Researcher: The surface this nanobody covers is mostly one helix face of the crossover junction endodeoxyribonuclease RusA, along with a nearby loop.

The target sequence is MILELPYPPSVNTYWRANGKRRFISKEGVLFKTAVQAICFRDKVGSFGDARLSVNIYIHPRSRRIFDLDNCLKAILDALMSAGVYDDDSQIDMLSIARSTPKPGGSAVVTISEYGTKG

The starting nanobody is QVQLVESGGGLVQAGGSLRLSCAVSGRTDDIIAMGWFRQAPGKEREFVATIFVELGFRLYADSVKGRFTISRDTAKNMVFLQMNSLKIEDTALYYCAVLTGEVSFWHLGGEKNAYWGQGTQVTVSS

The two are predicted to dock like this:
Amino acid sequence: MILELPYPPSVNTYWRANGKRRFISKEGVLFKTAVQAICFRDKVGSFGDARLSVNIYIHPRSRRIFDLDNCLKAILDALMSAGVYDDDSQIDMLSIARSTPKPGGSAVVTISEYGTKG
Amino acid sequence: QVQLVESGGGLVQAGGSLRLSCAVSGRTDDIIAMGWFRQAPGKEREFVATIFVELGFRLYADSVKGRFTISRDTAKNMVFLQMNSLKIEDTALYYCAVLTGEVSFWHLGGEKNAYWGQGTQVTVSS
């Protein structure tokens, strides 16, 4: 399964704090809702409780250097919230890589069942 | 606390064009997405197009992609649907919808963070 998502907010933008309380930011809600809409349009089913392999390619907005792992939390949280899988603990293999820049940026996510090794 | 007024529907021949408008008023500072849905007689309401405001991301149903364009006027809190190359199967009651918070995207009918207009009729004839 391959999904093209809008550019994710960074982990520092995804959550907001108000004193000791943490909650999802407006940018986080926007991203999660967009991912849900993409999954609905493309009729993306659930993997249920299967073991998963997740590969992510980030198309940054520019050639500026950024930390790849800043994008992970938003993507994984949004896919779980969209019902693609039940819990991110199902992910047995996870990769993230930088790809070529695109106007506005994007994230390309490939999800498959993680097979039994013989 | 959010009011939606659709306009621009009507009768048009196949191959023609219409532009739908939706004026949004009330508490608008929490809006995260604006969009259009439609319901033909005897069918369930279906997704047409949405725009995610600050994200600028636009999403279209496959049946309208390339023919319909969603756009927004931020200063006037308006959302538009330009419908080109209209087909008989596009005949439906078209609803404007607004999201003001986290909801399940496709359960917009009864959720507290989702608002709907009363709809504007589009009828496409041969």

Modeller: All structures and binding effects here are computed predictions, not laboratory measurements. Numbering runs sequentially along each chain, without an antibody scheme.

Researcher: What happens with serine in place of the binder's Asn113, in CDR3?

Modeller: Computed binding goes down, and the starting design remains the running best. Asn113 has no steady contact with RusA, yet the mutant has no reliable pose. The contacts don't explain this.

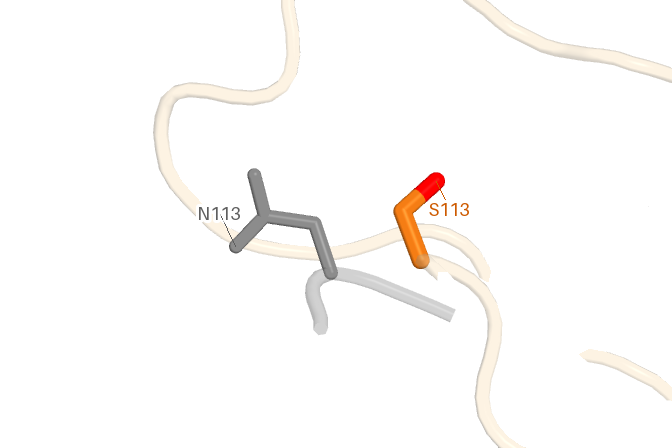
Serine in place of binder Asn113, overlaid on the earlier pose, with the old side chain gray, the new one orange and no target residue (blue in other close-ups) near enough to draw. Here and below, any dashes link polar atoms that lie close in one sampled model; the text goes by what most predictions agree on, which may be fewer bonds.

Researcher: And asparagine in place of Asp30, in the binder's CDR1?

Modeller: Computed binding goes up sharply, making this the running best. Asp30 only grazes the target's Lys26, and asparagine has no steady contact. Elsewhere, binder Phe57 gains target Pro6 and binder Val103 forms a backbone hydrogen bond to target Gln36, while binder Glu54 loses its salt bridge to Lys26. Removing the charge may let the loops settle differently, though the contacts hardly explain so large a gain.

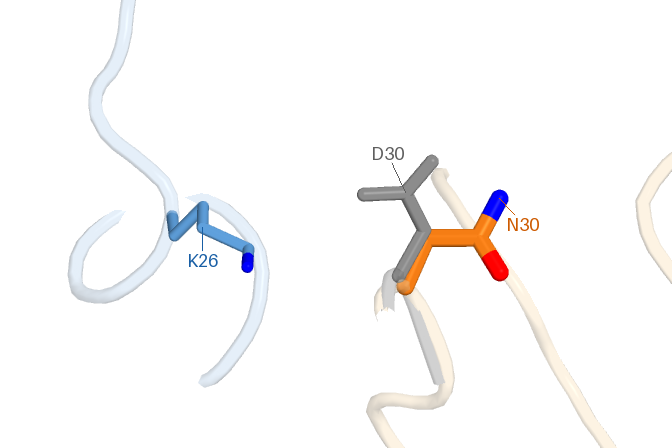
Asparagine in place of binder Asp30, with target Lys26.

Researcher: Take these binder mutations together: phenylalanine in place of Leu55 and leucine in place of Phe57 in CDR2, with glutamine in place of Ser104 and proline in place of Trp106 in CDR3.

Modeller: The mutant outperforms in silico and becomes the running best. Phe55 keeps the target's Pro6 and Leu30 and adds Ala34. Leu57 keeps target Ile38 and trades Pro6 for Ala34. Gln104, like the serine, only brushes the target, and Pro106 rests on target Phe40 as tryptophan does. Binder Val53 also gains target Leu30, and framework Phe47 gains Phe40. Better hydrophobic packing is plausible, but this mutant alone cannot credit any one mutation.

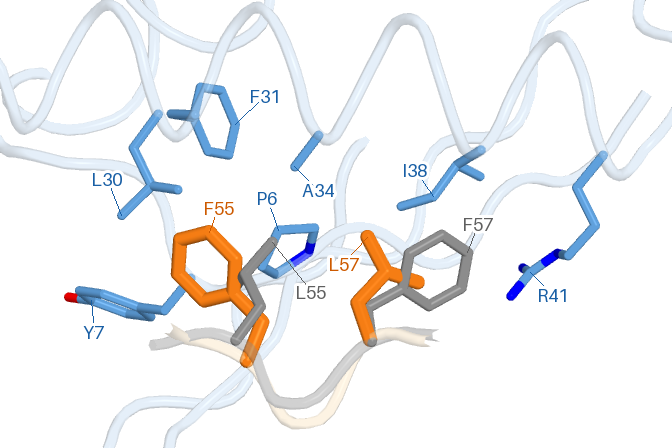
Phenylalanine in place of binder Leu55 and leucine in place of Phe57, with the old binder overlaid on the new pose, near target Pro6, Leu30, Ala34 and Ile38.

Researcher: What about asparagine in place of the binder's Phe105?

Modeller: It underperforms in silico and is dropped. This CDR3 phenylalanine lies against the target's Gln36, Ala37 and Phe40, with a backbone hydrogen bond to Gln36. Asparagine holds none of these, and the binder's other contacts with Phe40 and its salt bridge to target Lys32 go too. The ring probably anchors the loop.

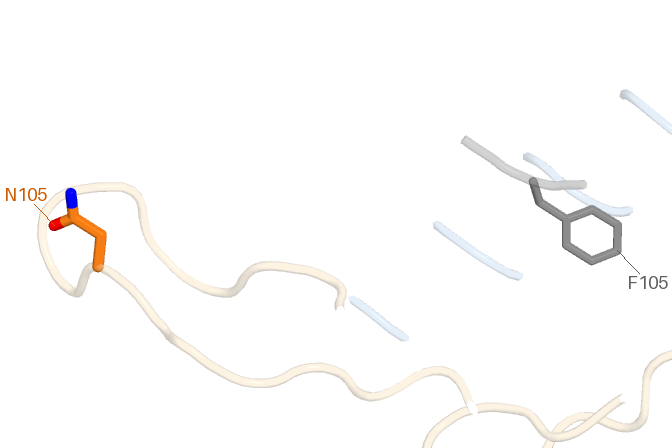
Asparagine in place of binder Phe105, with the old binder overlaid on the new pose and no target residue in range.

Researcher: Suppose the binder has lysine in place of Arg58, phenylalanine in place of Leu99, proline in place of Val103 and tryptophan in place of Phe105.

Modeller: Computed binding goes down, so the running best stands. Positions 58 and 99 lose only marginal contacts. Pro103 and Trp105 both reach target Thr33, but both backbone hydrogen bonds to target Gln36 disappear, and tryptophan misses target Phe40. Those losses may matter, although no mutation is isolated.

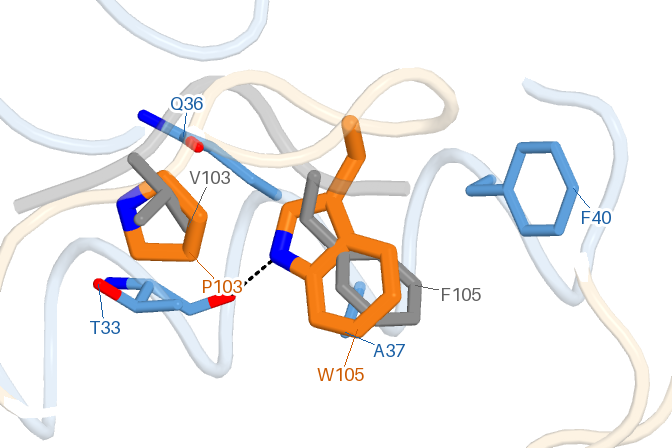
Tryptophan in place of binder Phe105 and proline in place of Val103, with target Thr33, Gln36, Ala37 and Phe40.

Researcher: How does leucine in place of the binder's Phe55 fare?

Modeller: This reversal underperforms in silico, and phenylalanine stays. Leucine still meets the target's Pro6 and Leu30 but misses Ala34. Binder Val53 and Leu57 also lose contacts, though binder Leu59 gains target Ile38. The larger ring seems to fill the space between target loop and helix better.

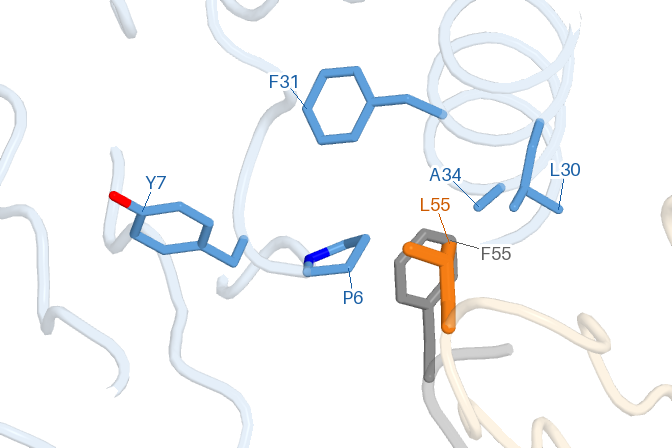
Leucine in place of binder Phe55, with target Pro6, Leu30, Phe31 and Ala34.

Researcher: And tyrosine in place of the binder's Leu57?

Modeller: Computed binding goes down steeply, so leucine is kept. Leucine touches the target's Ala34 and Ile38, while tyrosine touches only Ile38. A rigid ring with a polar tip may fit this hydrophobic patch poorly.

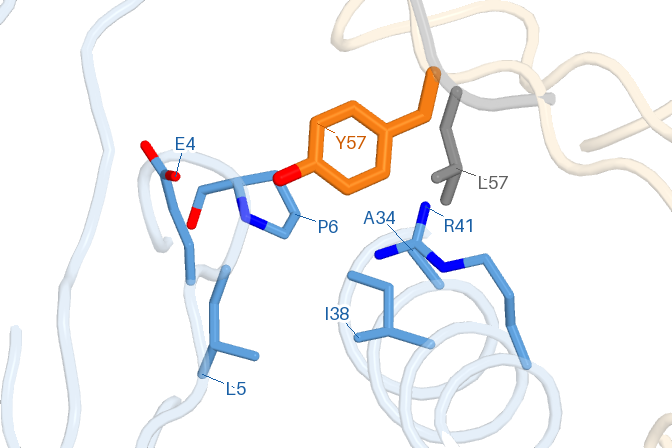
Tyrosine in place of binder Leu57, with target Pro6, Ala34, Ile38 and Arg41.

Researcher: Consider a binder with leucine in place of Phe52, tyrosine in place of Arg58, tyrosine in place of Leu99 and proline in place of Phe105.

Modeller: It underperforms in silico, and none of these carries forward. Leu52 keeps the target's Thr33, Ala34 and Ala37, but neither tyrosine finds a steady partner, and Pro105 merely grazes target Gln36. Binder Lys65 also comes near the like charge of target Lys43. Losing the Phe105 ring is a plausible cause, but the effects cannot be separated.

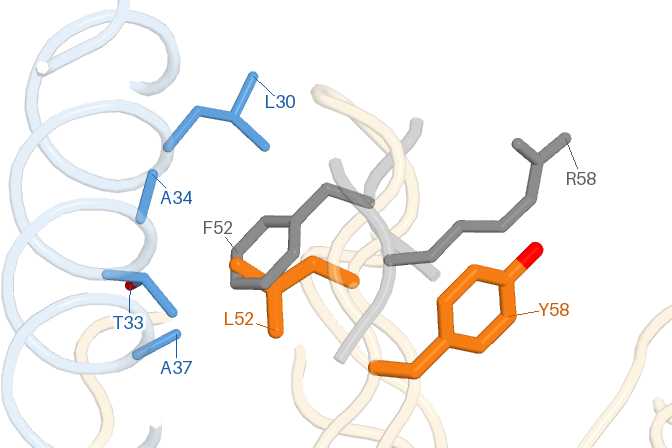
Leucine in place of binder Phe52 and tyrosine in place of Arg58, with target Leu30, Thr33, Ala34 and Ala37.

Researcher: What does proline in place of Val53 do in the binder's CDR2?

Modeller: Computed binding goes down, and valine stays. Proline gives up valine's contact with target Leu30. Binder Ile32 also loses target Lys26, and binder Leu57 loses target Ala34, suggesting that the constrained backbone disturbs nearby packing.

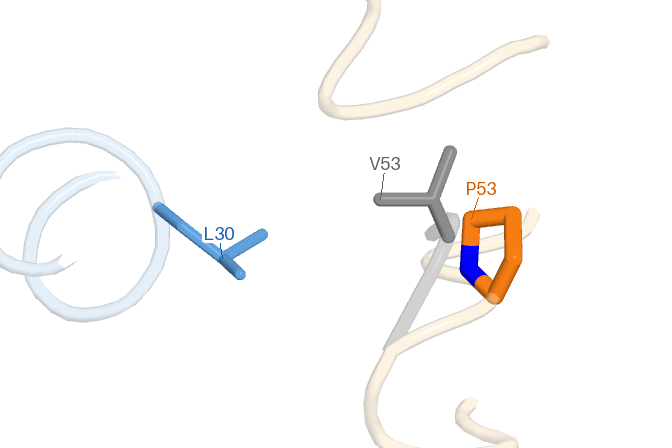
Proline in place of binder Val53, with target Leu30.

Researcher: And alanine in place of the binder's Phe52?

Modeller: It underperforms badly in silico and is discarded. This CDR2 ring covers the target's Thr33, Ala34 and Ala37, whose small side chains leave room for a bulky partner. With alanine no dependable pose emerges, probably because a methyl group cannot fill that space.

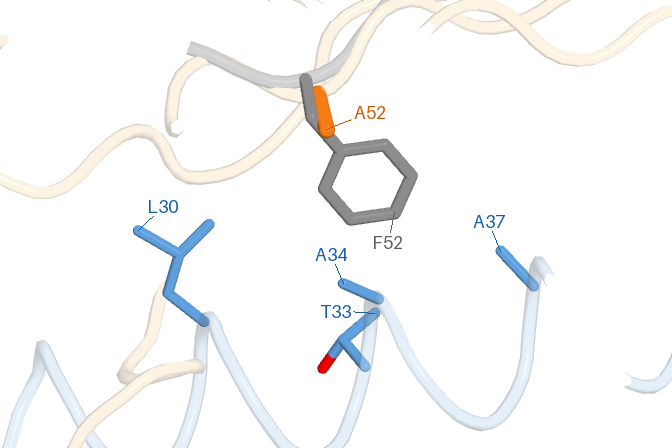
Alanine in place of binder Phe52, overlaid on the earlier pose, with target Leu30, Thr33, Ala34 and Ala37.

Researcher: What about tyrosine in place of that same Phe52?

Modeller: Computed binding goes down a long way, leaving the running best unchanged. Tyrosine keeps the ring's contacts and even adds a hydrogen bond to the backbone of target Thr33, while binder Val53 loses target Leu30. The contacts explain little here. Perhaps burying the hydroxyl costs more than its bond repays.

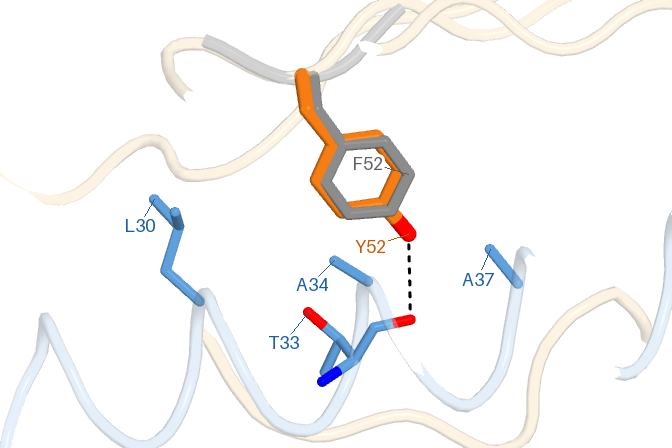
Tyrosine in place of binder Phe52, with target Leu30, Thr33, Ala34 and Ala37.

Researcher: How about threonine in place of Glu102, in the binder's CDR3?

Modeller: Computed binding is about level, and the running best keeps glutamate. Glu102 lies against target Val29 and forms a salt bridge with target Lys32, whereas threonine only skims target Val29 and Thr33. The bridge apparently adds little, as is common where water competes for the charges.

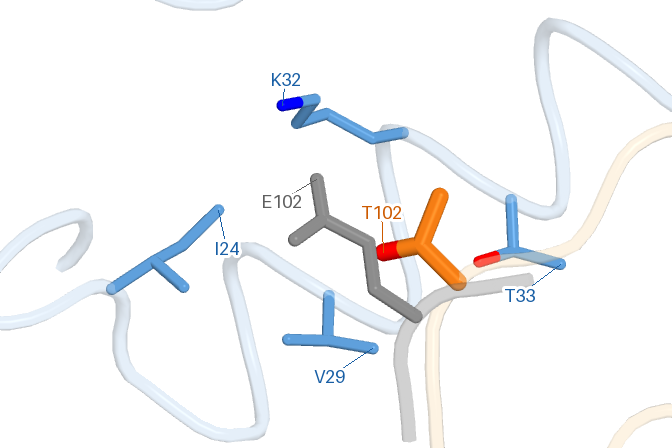
Threonine in place of binder Glu102, with target Ile24, Val29, Lys32 and Thr33.

Researcher: And alanine in place of Ile32, in the binder's CDR1?

Modeller: The mutant underperforms in silico, so isoleucine remains. It spans the target's Lys26, Val29, Leu30 and Thr33, while alanine reaches only Leu30. The lost hydrophobic coverage is the likely cost.

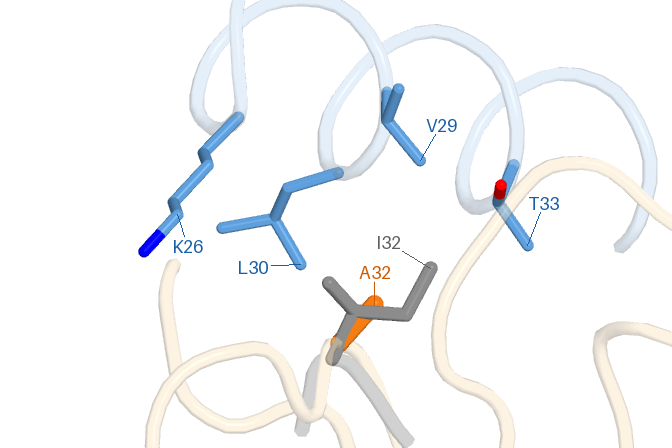
Alanine in place of binder Ile32, with target Lys26, Val29, Leu30 and Thr33.

Researcher: What happens with threonine in place of the binder's Phe105?

Modeller: Computed binding goes down heavily, and phenylalanine is retained. Threonine loses the packing against the target's Gln36, Ala37 and Phe40 along with the backbone hydrogen bond, and binder Ile32 slips off target Val29. Like asparagine, it seems too small and polar to hold the loop there.

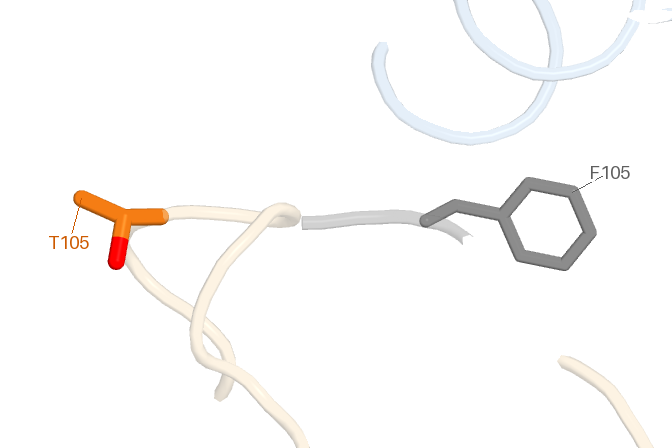
Threonine in place of binder Phe105, with the old binder overlaid on the new pose and no target residue in range.

Researcher: And isoleucine in place of Leu59, in the binder's CDR2?

Modeller: It outperforms in silico and becomes the running best. Isoleucine keeps leucine's contacts with the target's Ala37 and Arg41 and adds Phe40. The two are the same size, so branching nearer the backbone probably gives a better fit.

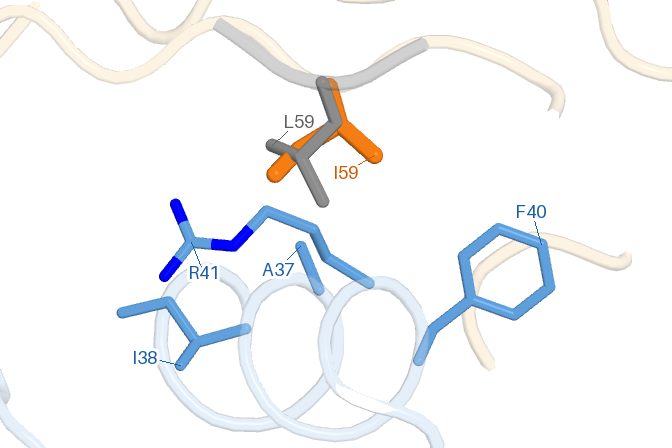
Isoleucine in place of binder Leu59, with target Ala37, Ile38, Phe40 and Arg41.

Researcher: On that design, what does glycine in place of Phe52 do?

Modeller: Computed binding goes down drastically, and the mutant is set aside. With no side chain to cover the target's Thr33, Ala34 and Ala37, it has no trustworthy pose, as with alanine.

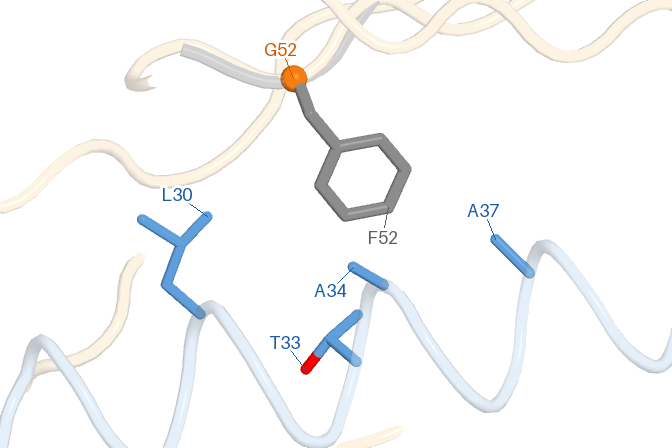
Glycine in place of binder Phe52, overlaid on the earlier pose, with target Leu30, Thr33, Ala34 and Ala37.

Researcher: What about leucine in place of the binder's Phe55, now that Ile59 is present?

Modeller: It again underperforms in silico and is not kept. Here phenylalanine reaches the target's Pro6, Leu30, Phe31 and Ala34, and leucine only the first two. Binder Val53 and Glu54 lose Leu30, though binder Phe52 gains it. The ring's extra reach appears useful in both backgrounds.

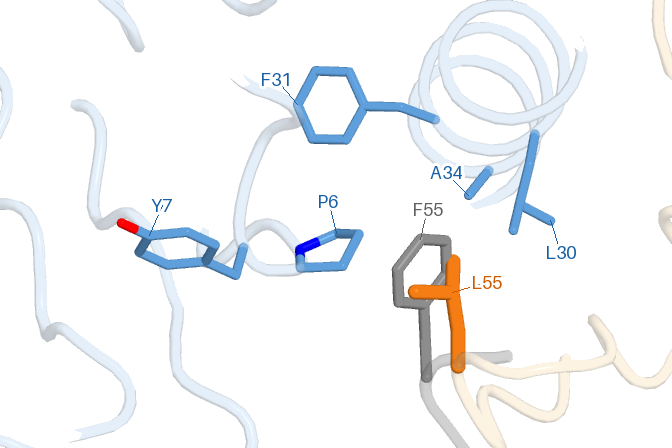
Leucine in place of binder Phe55 in the Ile59 design, with target Pro6, Leu30, Phe31 and Ala34.

Researcher: And tyrosine in place of the binder's Leu57 in that background?

Modeller: Computed binding goes down sharply, so leucine stays. Tyrosine keeps target Ile38 and picks up Pro6, but loses Ala34, while binder Val53 loses target Leu30. Both tyrosine mutants miss Ala34, which suggests that leucine's shape suits this spot.

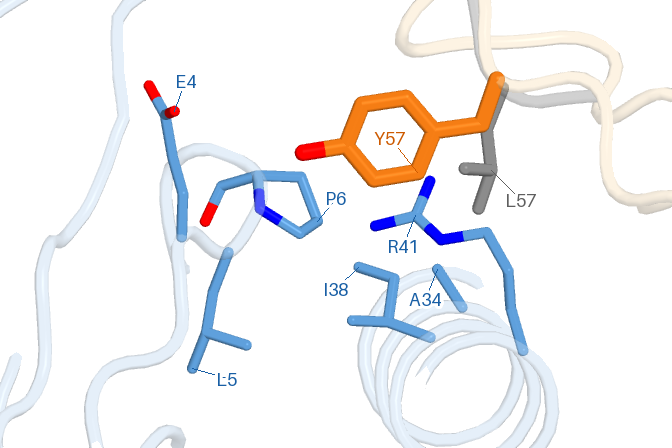
Tyrosine in place of binder Leu57 in the Ile59 design, with target Pro6, Ala34, Ile38 and Arg41.

Researcher: Which design comes out best overall?

Modeller: The one carrying Asn30, Phe55, Leu57, Ile59, Gln104 and Pro106. It far outperforms the start in silico, with a confidently predicted interface.

Its sequence is QVQLVESGGGLVQAGGSLRLSCAVSGRTDNIIAMGWFRQAPGKEREFVATIFVEFGLRIYADSVKGRFTISRDTAKNMVFLQMNSLKIEDTALYYCAVLTGEVQFPHLGGEKNAYWGQGTQVTVSS

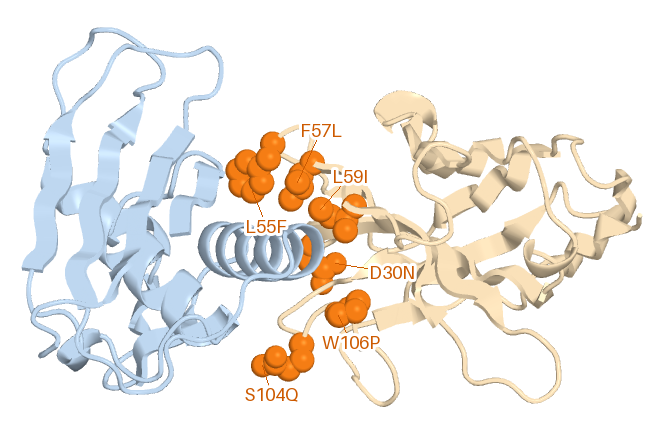
The final complex, with the target pale blue, the binder pale orange and side chains that differ from the start as orange spheres.

Researcher: So what does this target want from a binder?

Modeller: The predictions favor close hydrophobic coverage of the helix face. That means binder Phe52 over target Thr33, Ala34 and Ala37, binder Phe105 against target Gln36, Ala37 and Phe40, and binder Phe55 between target Pro6 and the helix. Around these rings, they favor branched aliphatic side chains at binder positions 32, 53, 57 and 59, and neutral asparagine over aspartate at 30. The salt bridge from binder Glu102 looks dispensable.

On the binder, they argue against shrinking 32, 52 or 55, small polar residues at 105, proline at 53, and tyrosine at 52 or 57, even where its hydroxyl adds a hydrogen bond.